Side-chain replacements in a nanobody directed at an archaeal winged helix-turn-helix protein

The target was an ArnR1-like winged helix-turn-helix domain-containing protein from a Thermoprotei archaeon: MRMREKHRDVHVAYEILEAIRKRQIATVRQVIKDTGLSSRTVVDYVRWLEEKGWIISQLVGRSKLMMLTDEGEAILEKLAEIITQFRGR

The starting binder was a 125-residue nanobody: EVQLVESGGGLVEAGGSLRLSCVASGLTSSDAILAWFRQVPGQEREFVSHIIWRDGKTYYADSVKGRFTISRDNAKNAMYLQMNELKPDDTAVYYCAAAEWDYVSGRYAGFFAFWGQGTQVTVSS

A model of the two together, with the target as the first chain:
Amino acid sequence: MRMREKHRDVHVAYEILEAIRKRQIATVRQVIKDTGLSSRTVVDYVRWLEEKGWIISQLVGRSKLMMLTDEGEAILEKLAEIITQFRGR
Amino acid sequence: EVQLVESGGGLVEAGGSLRLSCVASGLTSSDAILAWFRQVPGQEREFVSHIIWRDGKTYYADSVKGRFTISRDNAKNAMYLQMNELKPDDTAVYYCAAAEWDYVSGRYAGFFAFWGQGTQVTVSS
Repeated sequence: MRMREKHRDVHVAYEILEAIRKRQIATVRQVIKDTGLSSRTVVDYVRWLEEKGWIISQLVGRSKLMMLTDEGEAILEKLAEIITQFRGR
Repeated sequence: EVQLVESGGGLVEAGGSLRLSCVASGLTSSDAILAWFRQVPGQEREFVSHIIWRDGKTYYADSVKGRFTISRDNAKNAMYLQMNELKPDDTAVYYCAAAEWDYVSGRYAGFFAFWGQGTQVTVSS
């Protein structure tokens, strides 16, 4: 491992936020399943998204429940617009 | 105020079925989320399933998917959990919970702010 720089892929962030929004309240396991991303990737991005204030979470038993904040909803909307343009839609 | 009353728990042999009911009163928003959680003795509560009240979309924890079915009856303000192929590991107190839309914040405030008293499910081996 040459560098520990954290790369934040806009598409990955978008997919995780969208997976949470679609369920309104999602567990980490549900997001892993819905996105097809590795558990390590989802866990790393969830921590970062919490630090940004875009999601909140609550541990209930063994399940980490996640929900978008107002800021998270707003950023997801902007990401959707940007990603659509880059995909040629 | 939202009030939730569970019923339908009991003793059942492994491989059997139970249907839990949750009657919700005082819901003020069609955007509410209703959920089932369970608490295994000596453990913390865990998510089982939820349903979005407005569109009836359902979601399940992996440990129950394919065996449990959540449903609703809007006319009765009731939510149900059909539990099939029960295992001893399903033994728990099952709670109905609700998250209601907070119009001030524009979000689900406090996640699941409303909880029922719980109904015991015991699955014998």

The site on the target comprised strand residues from Ile56 to Leu68, including the turn at Gly61 and Arg62, followed by Thr69 and Asp70. It also took in the loop from Gln24 to Thr27 and the helical residues Arg23, Gln30 and Lys33. Numbering is sequential along each chain and follows no antibody scheme.

All structures and effects on binding described here were predicted computationally, and none was measured. Each variant was built on the best design at that point, termed the template, and compared with it. The first template was the starting nanobody, which could not be placed reliably on the target.

With His50Leu in CDR2, the binder's affinity was predicted to fall. The replacement exchanged a polar ring for an aliphatic side chain, but neither design had a dependable binding mode, so contacts could not explain the loss.

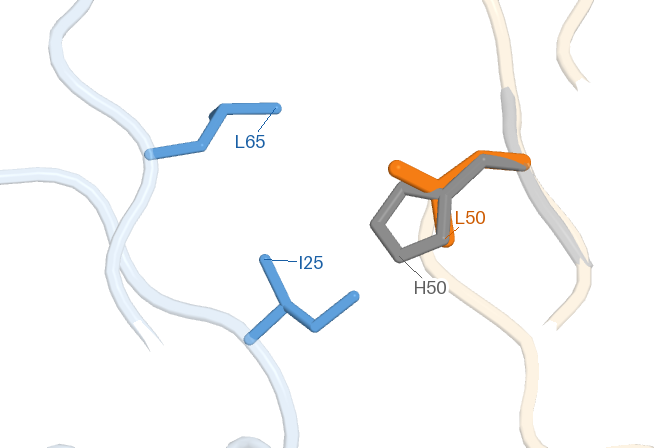
His50Leu near target Ile25 and Leu65, with the earlier binder superposed on the variant; the old side chain is gray, the new one orange and target residues blue. These views use one predicted model apiece and draw its polar contacts as dashes; the discussion ignores those that don't recur across predictions.

Phe111Met, in CDR3, had essentially no effect on predicted binding. The methionine lay against target Ile25, Ile56 to Gln58 and Leu65 to Met67, a largely hydrophobic patch. Although this variant could be positioned on the target, it offered no overall advantage and was not carried forward.

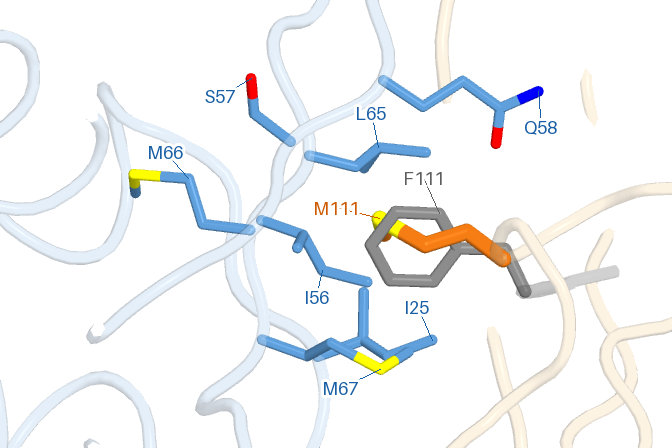
Phe111Met with target Ile25, Ile56 to Gln58 and Leu65 to Met67.

Checked in silico, the combination of Ile52Val, Tyr59Lys and Phe111Pro looked like a downgrade. The binder's placement remained uncertain, and the loss could not be assigned to either CDR2 replacement or to the proline in CDR3.

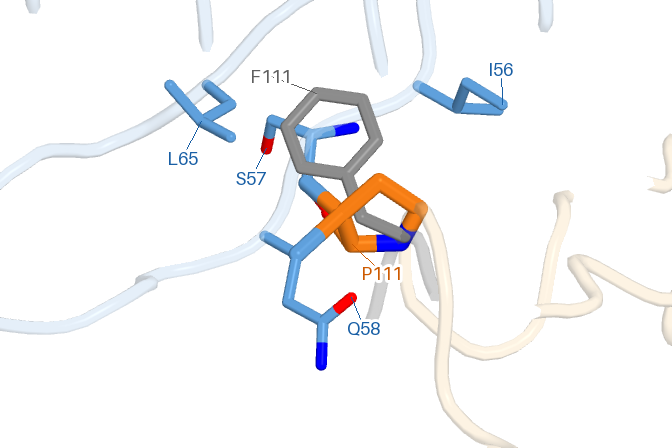
Phe111Pro near target Ile56 to Gln58 and Leu65, with the earlier binder superposed on the variant.

The computed outcome of Tyr59Arg with Ser105Asp was a less stable complex. The pair added a positive charge to CDR2 and a negative one to CDR3, but no reliable interface emerged to show which mattered.

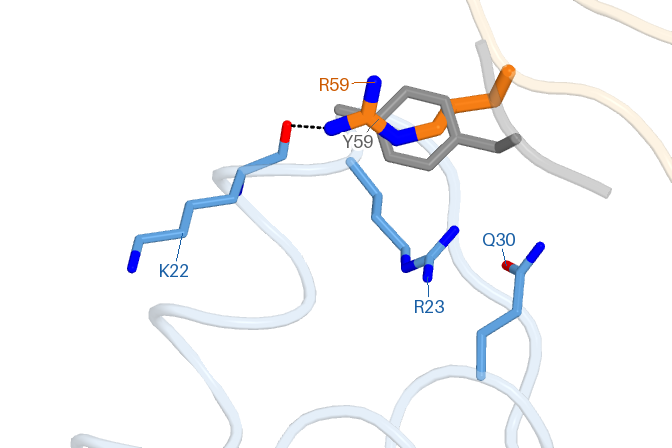
Tyr59Arg with target Lys22, Arg23 and Gln30.

When the binder carried Tyr59Asn, Arg107Asn and Gly110Pro, its predicted affinity rose, and this variant became the template. The complex was now well defined. Binder Asn59 hydrogen-bonded to target Arg23, Gln30 and the backbone of Ile25, a polar setting suited to a short amide that can both donate and accept. Binder Asn107 rested on target Ile56, while Pro110 made no persistent contact and may have stiffened CDR3. The individual contributions were not separated here.

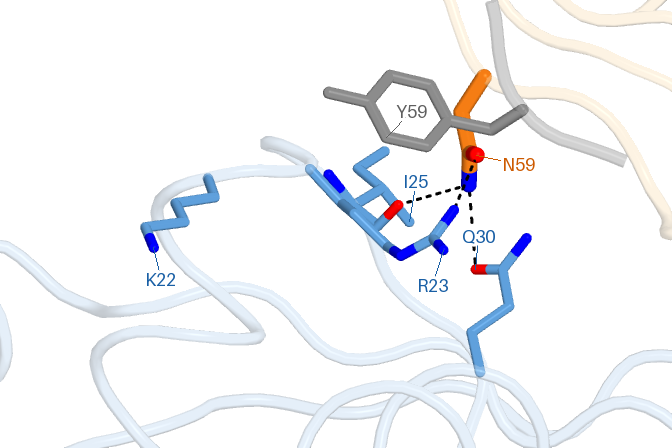
Tyr59Asn with target Lys22, Arg23, Ile25 and Gln30.

Phe111Pro with Phe112Leu was predicted to be unfavorable. In the template, Phe111 covered target Ile56 to Gln58 and Leu65 to Met67, while binder Phe112 touched target Ile25 and Leu65 and hydrogen-bonded through its backbone to Gln58. The variant lost its defined binding mode, plausibly because smaller side chains could not cover the same nonpolar surface, and proline may also have distorted the loop.

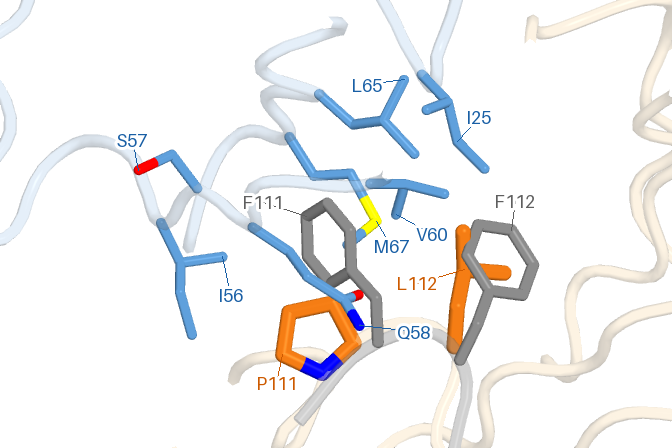
Phe111Pro and Phe112Leu with target Ile25, Ile56 to Gln58, Val60, Leu65 and Met67.

In the calculations, Ile52Thr appeared neutral. Threonine leaned on target Gln24 as isoleucine had, consistent with their shared branched shape. Added contacts of binder Trp101 with target Asp70 and binder Phe111 with target Ile25 brought no net benefit, and the template kept Ile52.

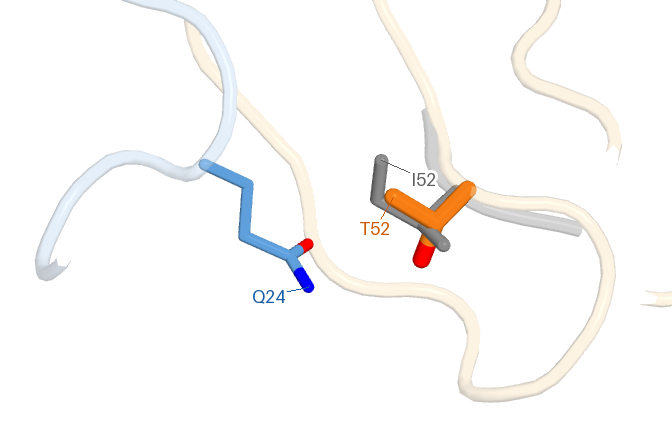
Ile52Thr beside target Gln24.

Together, Asn59Leu, Phe111Tyr and Phe112Ser greatly destabilized the modelled complex, leaving no reliable binding orientation. Leucine could not reproduce the side-chain hydrogen bonds of binder Asn59, tyrosine added a hydroxyl to a ring that had occupied hydrophobic surface, and serine removed the ring that had met target Ile25 and Leu65. Any of these could have contributed.

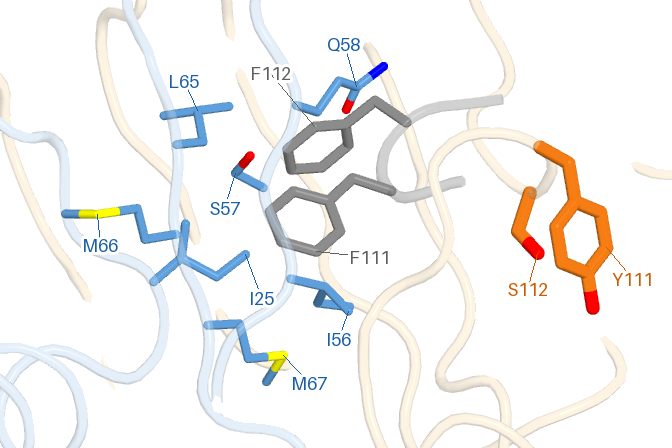
Phe111Tyr and Phe112Ser, superposed on the template complex, with target Ile25, Ile56 to Gln58 and Leu65 to Met67.

With Tyr108Phe and Phe112Lys, affinity was expected to fall sharply. Binder Tyr108 had rested on target Met67, and binder Phe112 on target Ile25 and Leu65, but the variant could not be placed with confidence. Bringing a charge to that nonpolar surface seemed a likelier cause than removing a hydroxyl, although neither replacement was tested alone.

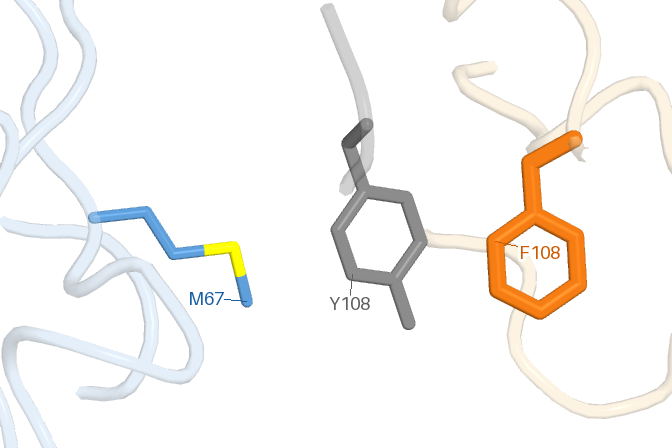
Tyr108Phe near target Met67, with the variant superposed on the template complex.

Gly106Ala with Phe111Tyr was unfavorable for predicted binding, and the interface again became uncertain. Binder Gly106 had only grazed target Asp70, but alanine might have restricted the loop's conformation. Alternatively, the tyrosine hydroxyl might have been costly to bury against the target strands.

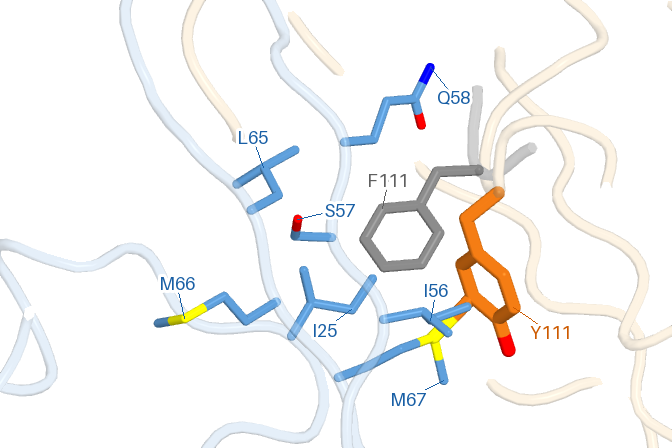
Phe111Tyr with target Ile25, Ile56 to Gln58 and Leu65 to Met67.

Evaluated computationally, Lys57Pro with Trp101Tyr looked like an upgrade, and both entered the template. Binder Pro57 kept the contact that lysine had made with target Gln24. In CDR3, Trp101 had scarcely reached target Asp70, whereas Tyr101 lay against it and formed a hydrogen bond, a natural pairing of hydroxyl and carboxylate. Binder Gly106 also gained a main-chain hydrogen bond with target Asp70, and binder Asn107 and Phe111 reached target Thr69 and Ile25, respectively. This suggested a better-seated CDR3, without excluding a role for the proline.

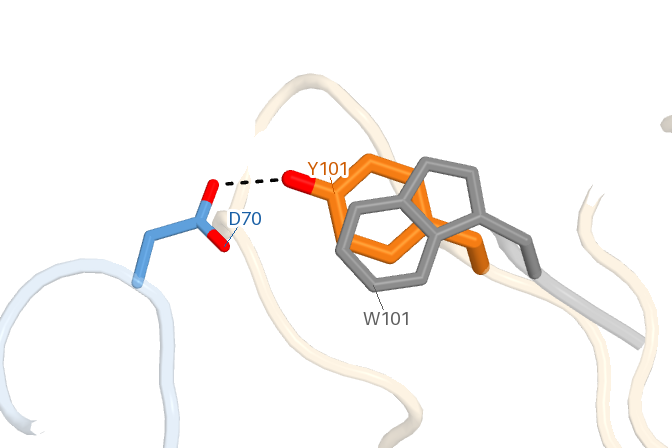
Trp101Tyr beside target Asp70.

The predicted outcome of Ile52Gln was a more stable complex, and the replacement was retained. Simple packing against target Gln24 gave way to a hydrogen bond, suggesting that the longer amide could reach a partner that threonine had only touched. The binder framework also engaged the target turn, with Arg45 bonding backbone to backbone with target Arg62, and the backbone of Phe47 bonding to target Ser63.

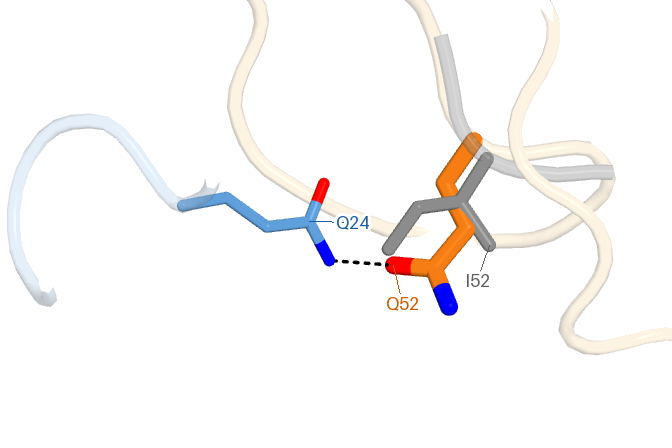
Ile52Gln beside target Gln24.

When the binder carried the reversions Asn59Tyr and Tyr101Trp, its computed affinity dropped steeply. Binder Tyr59 lay against target Arg23 and Gln24 without the hydrogen bonds of asparagine, and binder Trp101 made only a glancing contact with target Asp70. The framework's backbone bonds to target Arg62 and Ser63 disappeared too. A new salt bridge between binder Asp62 and target Arg23 did not compensate, which supported the value of the smaller, hydrogen-bonding pair.

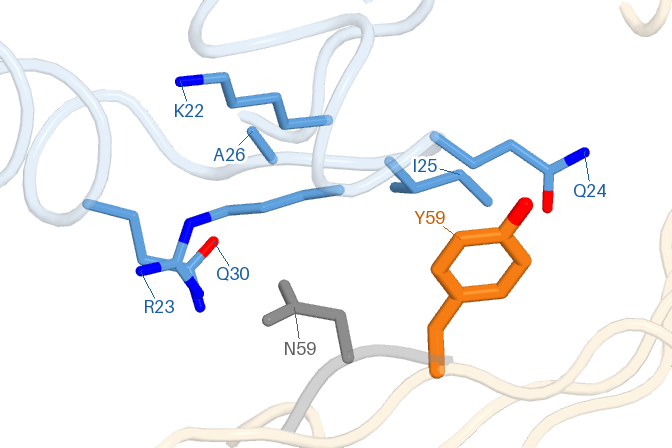
Asn59Tyr with target Lys22 to Ala26 and Gln30.

Phe111Val with Phe112Ala was modelled as strongly unfavorable, and no dependable binding mode remained. Both new side chains were hydrophobic but much smaller than the rings that had spanned target Ile25 and the strands. Nonpolar character alone was apparently insufficient.

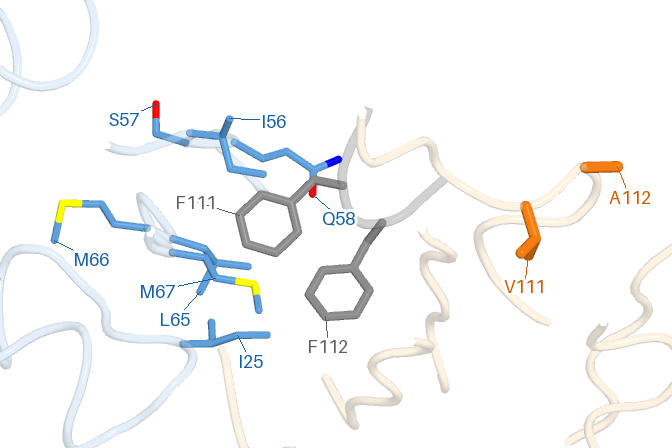
Phe111Val and Phe112Ala, superposed on the template complex, with target Ile25, Ile56 to Gln58 and Leu65 to Met67.

In silico, Tyr101Phe with Phe112Trp looked like a large downgrade. Without its hydroxyl, binder residue 101 lost its hold on target Asp70. Binder Trp112 kept the contact with target Ile25 and the backbone bond to Gln58, but lay against Gln58 in place of Leu65. The main-chain bonds to target Arg62 and Asp70 were also lost, as was the contact of binder Phe111 with target Met66. The missing hydroxyl, the bulkier ring or both may have shifted the interface.

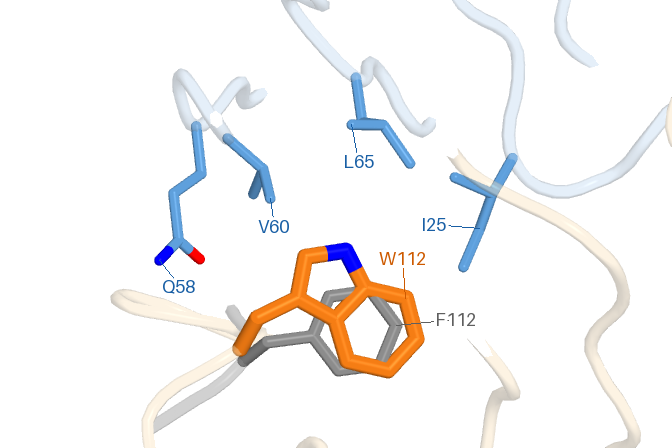
Phe112Trp with target Ile25, Gln58, Val60 and Leu65.

Val104Leu with Tyr108Ile stabilized the predicted complex, and this variant became the template. Within CDR3, contact with target Met67 passed from position 108 to position 104, where leucine reached a surface that valine had not, while Ile108 only brushed target Ile56. Binder His50 exchanged a hydrogen bond to target Gln24 for one to the backbone of Ile25, binder Asn107 bonded to the backbone of target Asp70, and binder Asp62 met target Lys33. The gain came even though binder Ile33 left target Met67 and binder Tyr101 lost its hydrogen bond to target Asp70, so that bond was evidently dispensable in this arrangement.

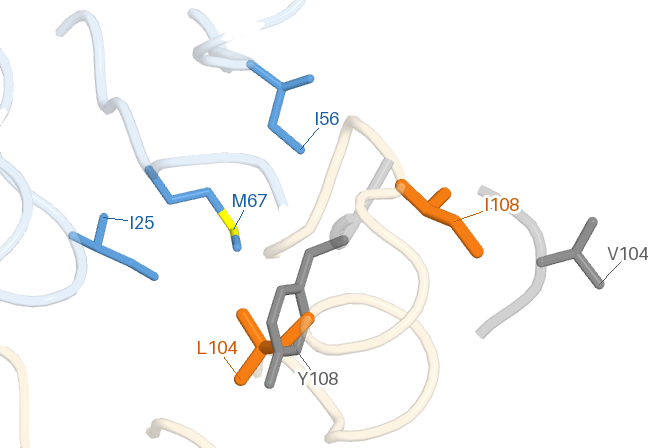
Val104Leu and Tyr108Ile with target Ile25, Ile56 and Met67.

With Ile33Val in CDR1 and Phe111Ile in CDR3, affinity was predicted to fall markedly. Both new residues touched the same target residues as their predecessors, so local contacts did not explain the loss. Despite some new contacts elsewhere, binder Arg45 and Glu46 lost interactions with target Arg62, and binder Asp62 no longer lay against target Lys33. The smaller side chains may have altered how the whole nanobody sat.

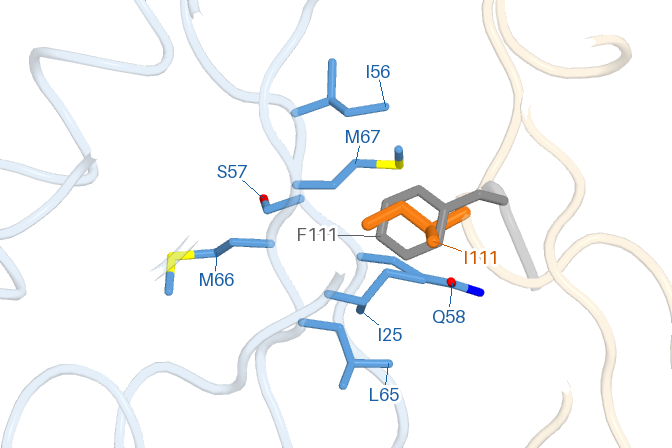
Phe111Ile with target Ile25, Ile56 to Gln58 and Leu65 to Met67.

His50Phe with Phe111Met was computed to be highly unfavorable. Binder Phe50 touched target Ile25 but could not hydrogen-bond to its backbone, and binder Met111 kept the strand contacts while losing target Ile25. Binder Gln43, Arg45 and Glu46 also lost interactions with target Arg62. Because Phe111Met alone had been neutral and His50Leu detrimental, loss of the histidine was a plausible cause, although those comparisons came from a different template.

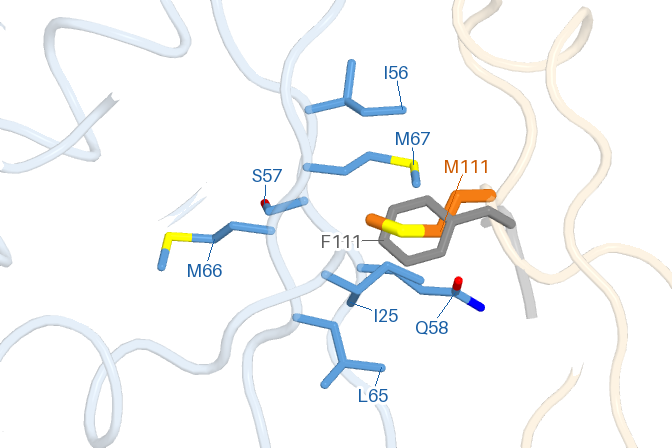
Phe111Met with target Ile25, Ile56 to Gln58 and Leu65 to Met67.

The best design overall carried Ile52Gln, Lys57Pro, Tyr59Asn, Trp101Tyr, Val104Leu, Arg107Asn, Tyr108Ile and Gly110Pro. It had a confidently modelled interface and was predicted to bind far better than the starting nanobody.

Its sequence was: EVQLVESGGGLVEAGGSLRLSCVASGLTSSDAILAWFRQVPGQEREFVSHIQWRDGPTNYADSVKGRFTISRDNAKNAMYLQMNELKPDDTAVYYCAAAEYDYLSGNIAPFFAFWGQGTQVTVSS

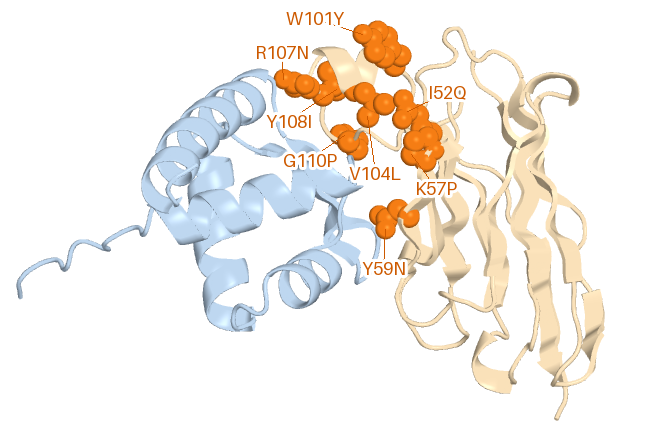
The whole final complex, with the target in pale blue, the binder in pale orange and side chains that differ from the start as orange spheres.

Taken together, the predictions favored a hydrophobic center with polar contacts around it. Binder Phe111 covered the target strands around Ile56, Leu65 and Met67, and both it and binder Phe112 touched target Ile25 and made backbone hydrogen bonds to Gln58. Leucine at binder position 104, introduced with Ile108, added contact with target Met67. At the rim, the favored binder residues were Asn59 for target Arg23, Gln30 and the Ile25 backbone, His50 for that same backbone, and Asn107 for target Thr69 and Asp70. Binder Gln52, and Tyr101 together with Pro57, helped when introduced, although they were not among the final design's steady contacts. The framework took part as well, with Phe37, Phe47 and Trp115 covering target Val60 and Leu65 between them, and acidic Glu46 and Asp62 pairing with target Arg62 and Lys33, respectively.

The predictions disfavored variants with nonpolar residues at binder position 50, or with bulky, nonpolar or basic residues at 59, and several large losses coincided with disrupted framework contacts at target Arg62. No variant that altered binder Phe111 or Phe112 improved on its template, whether the new side chain was smaller, larger, polar or charged. Most of that evidence came from combined replacements, but it favored keeping both phenylalanines and surrounding them with neutral hydrogen-bonding side chains of suitable reach.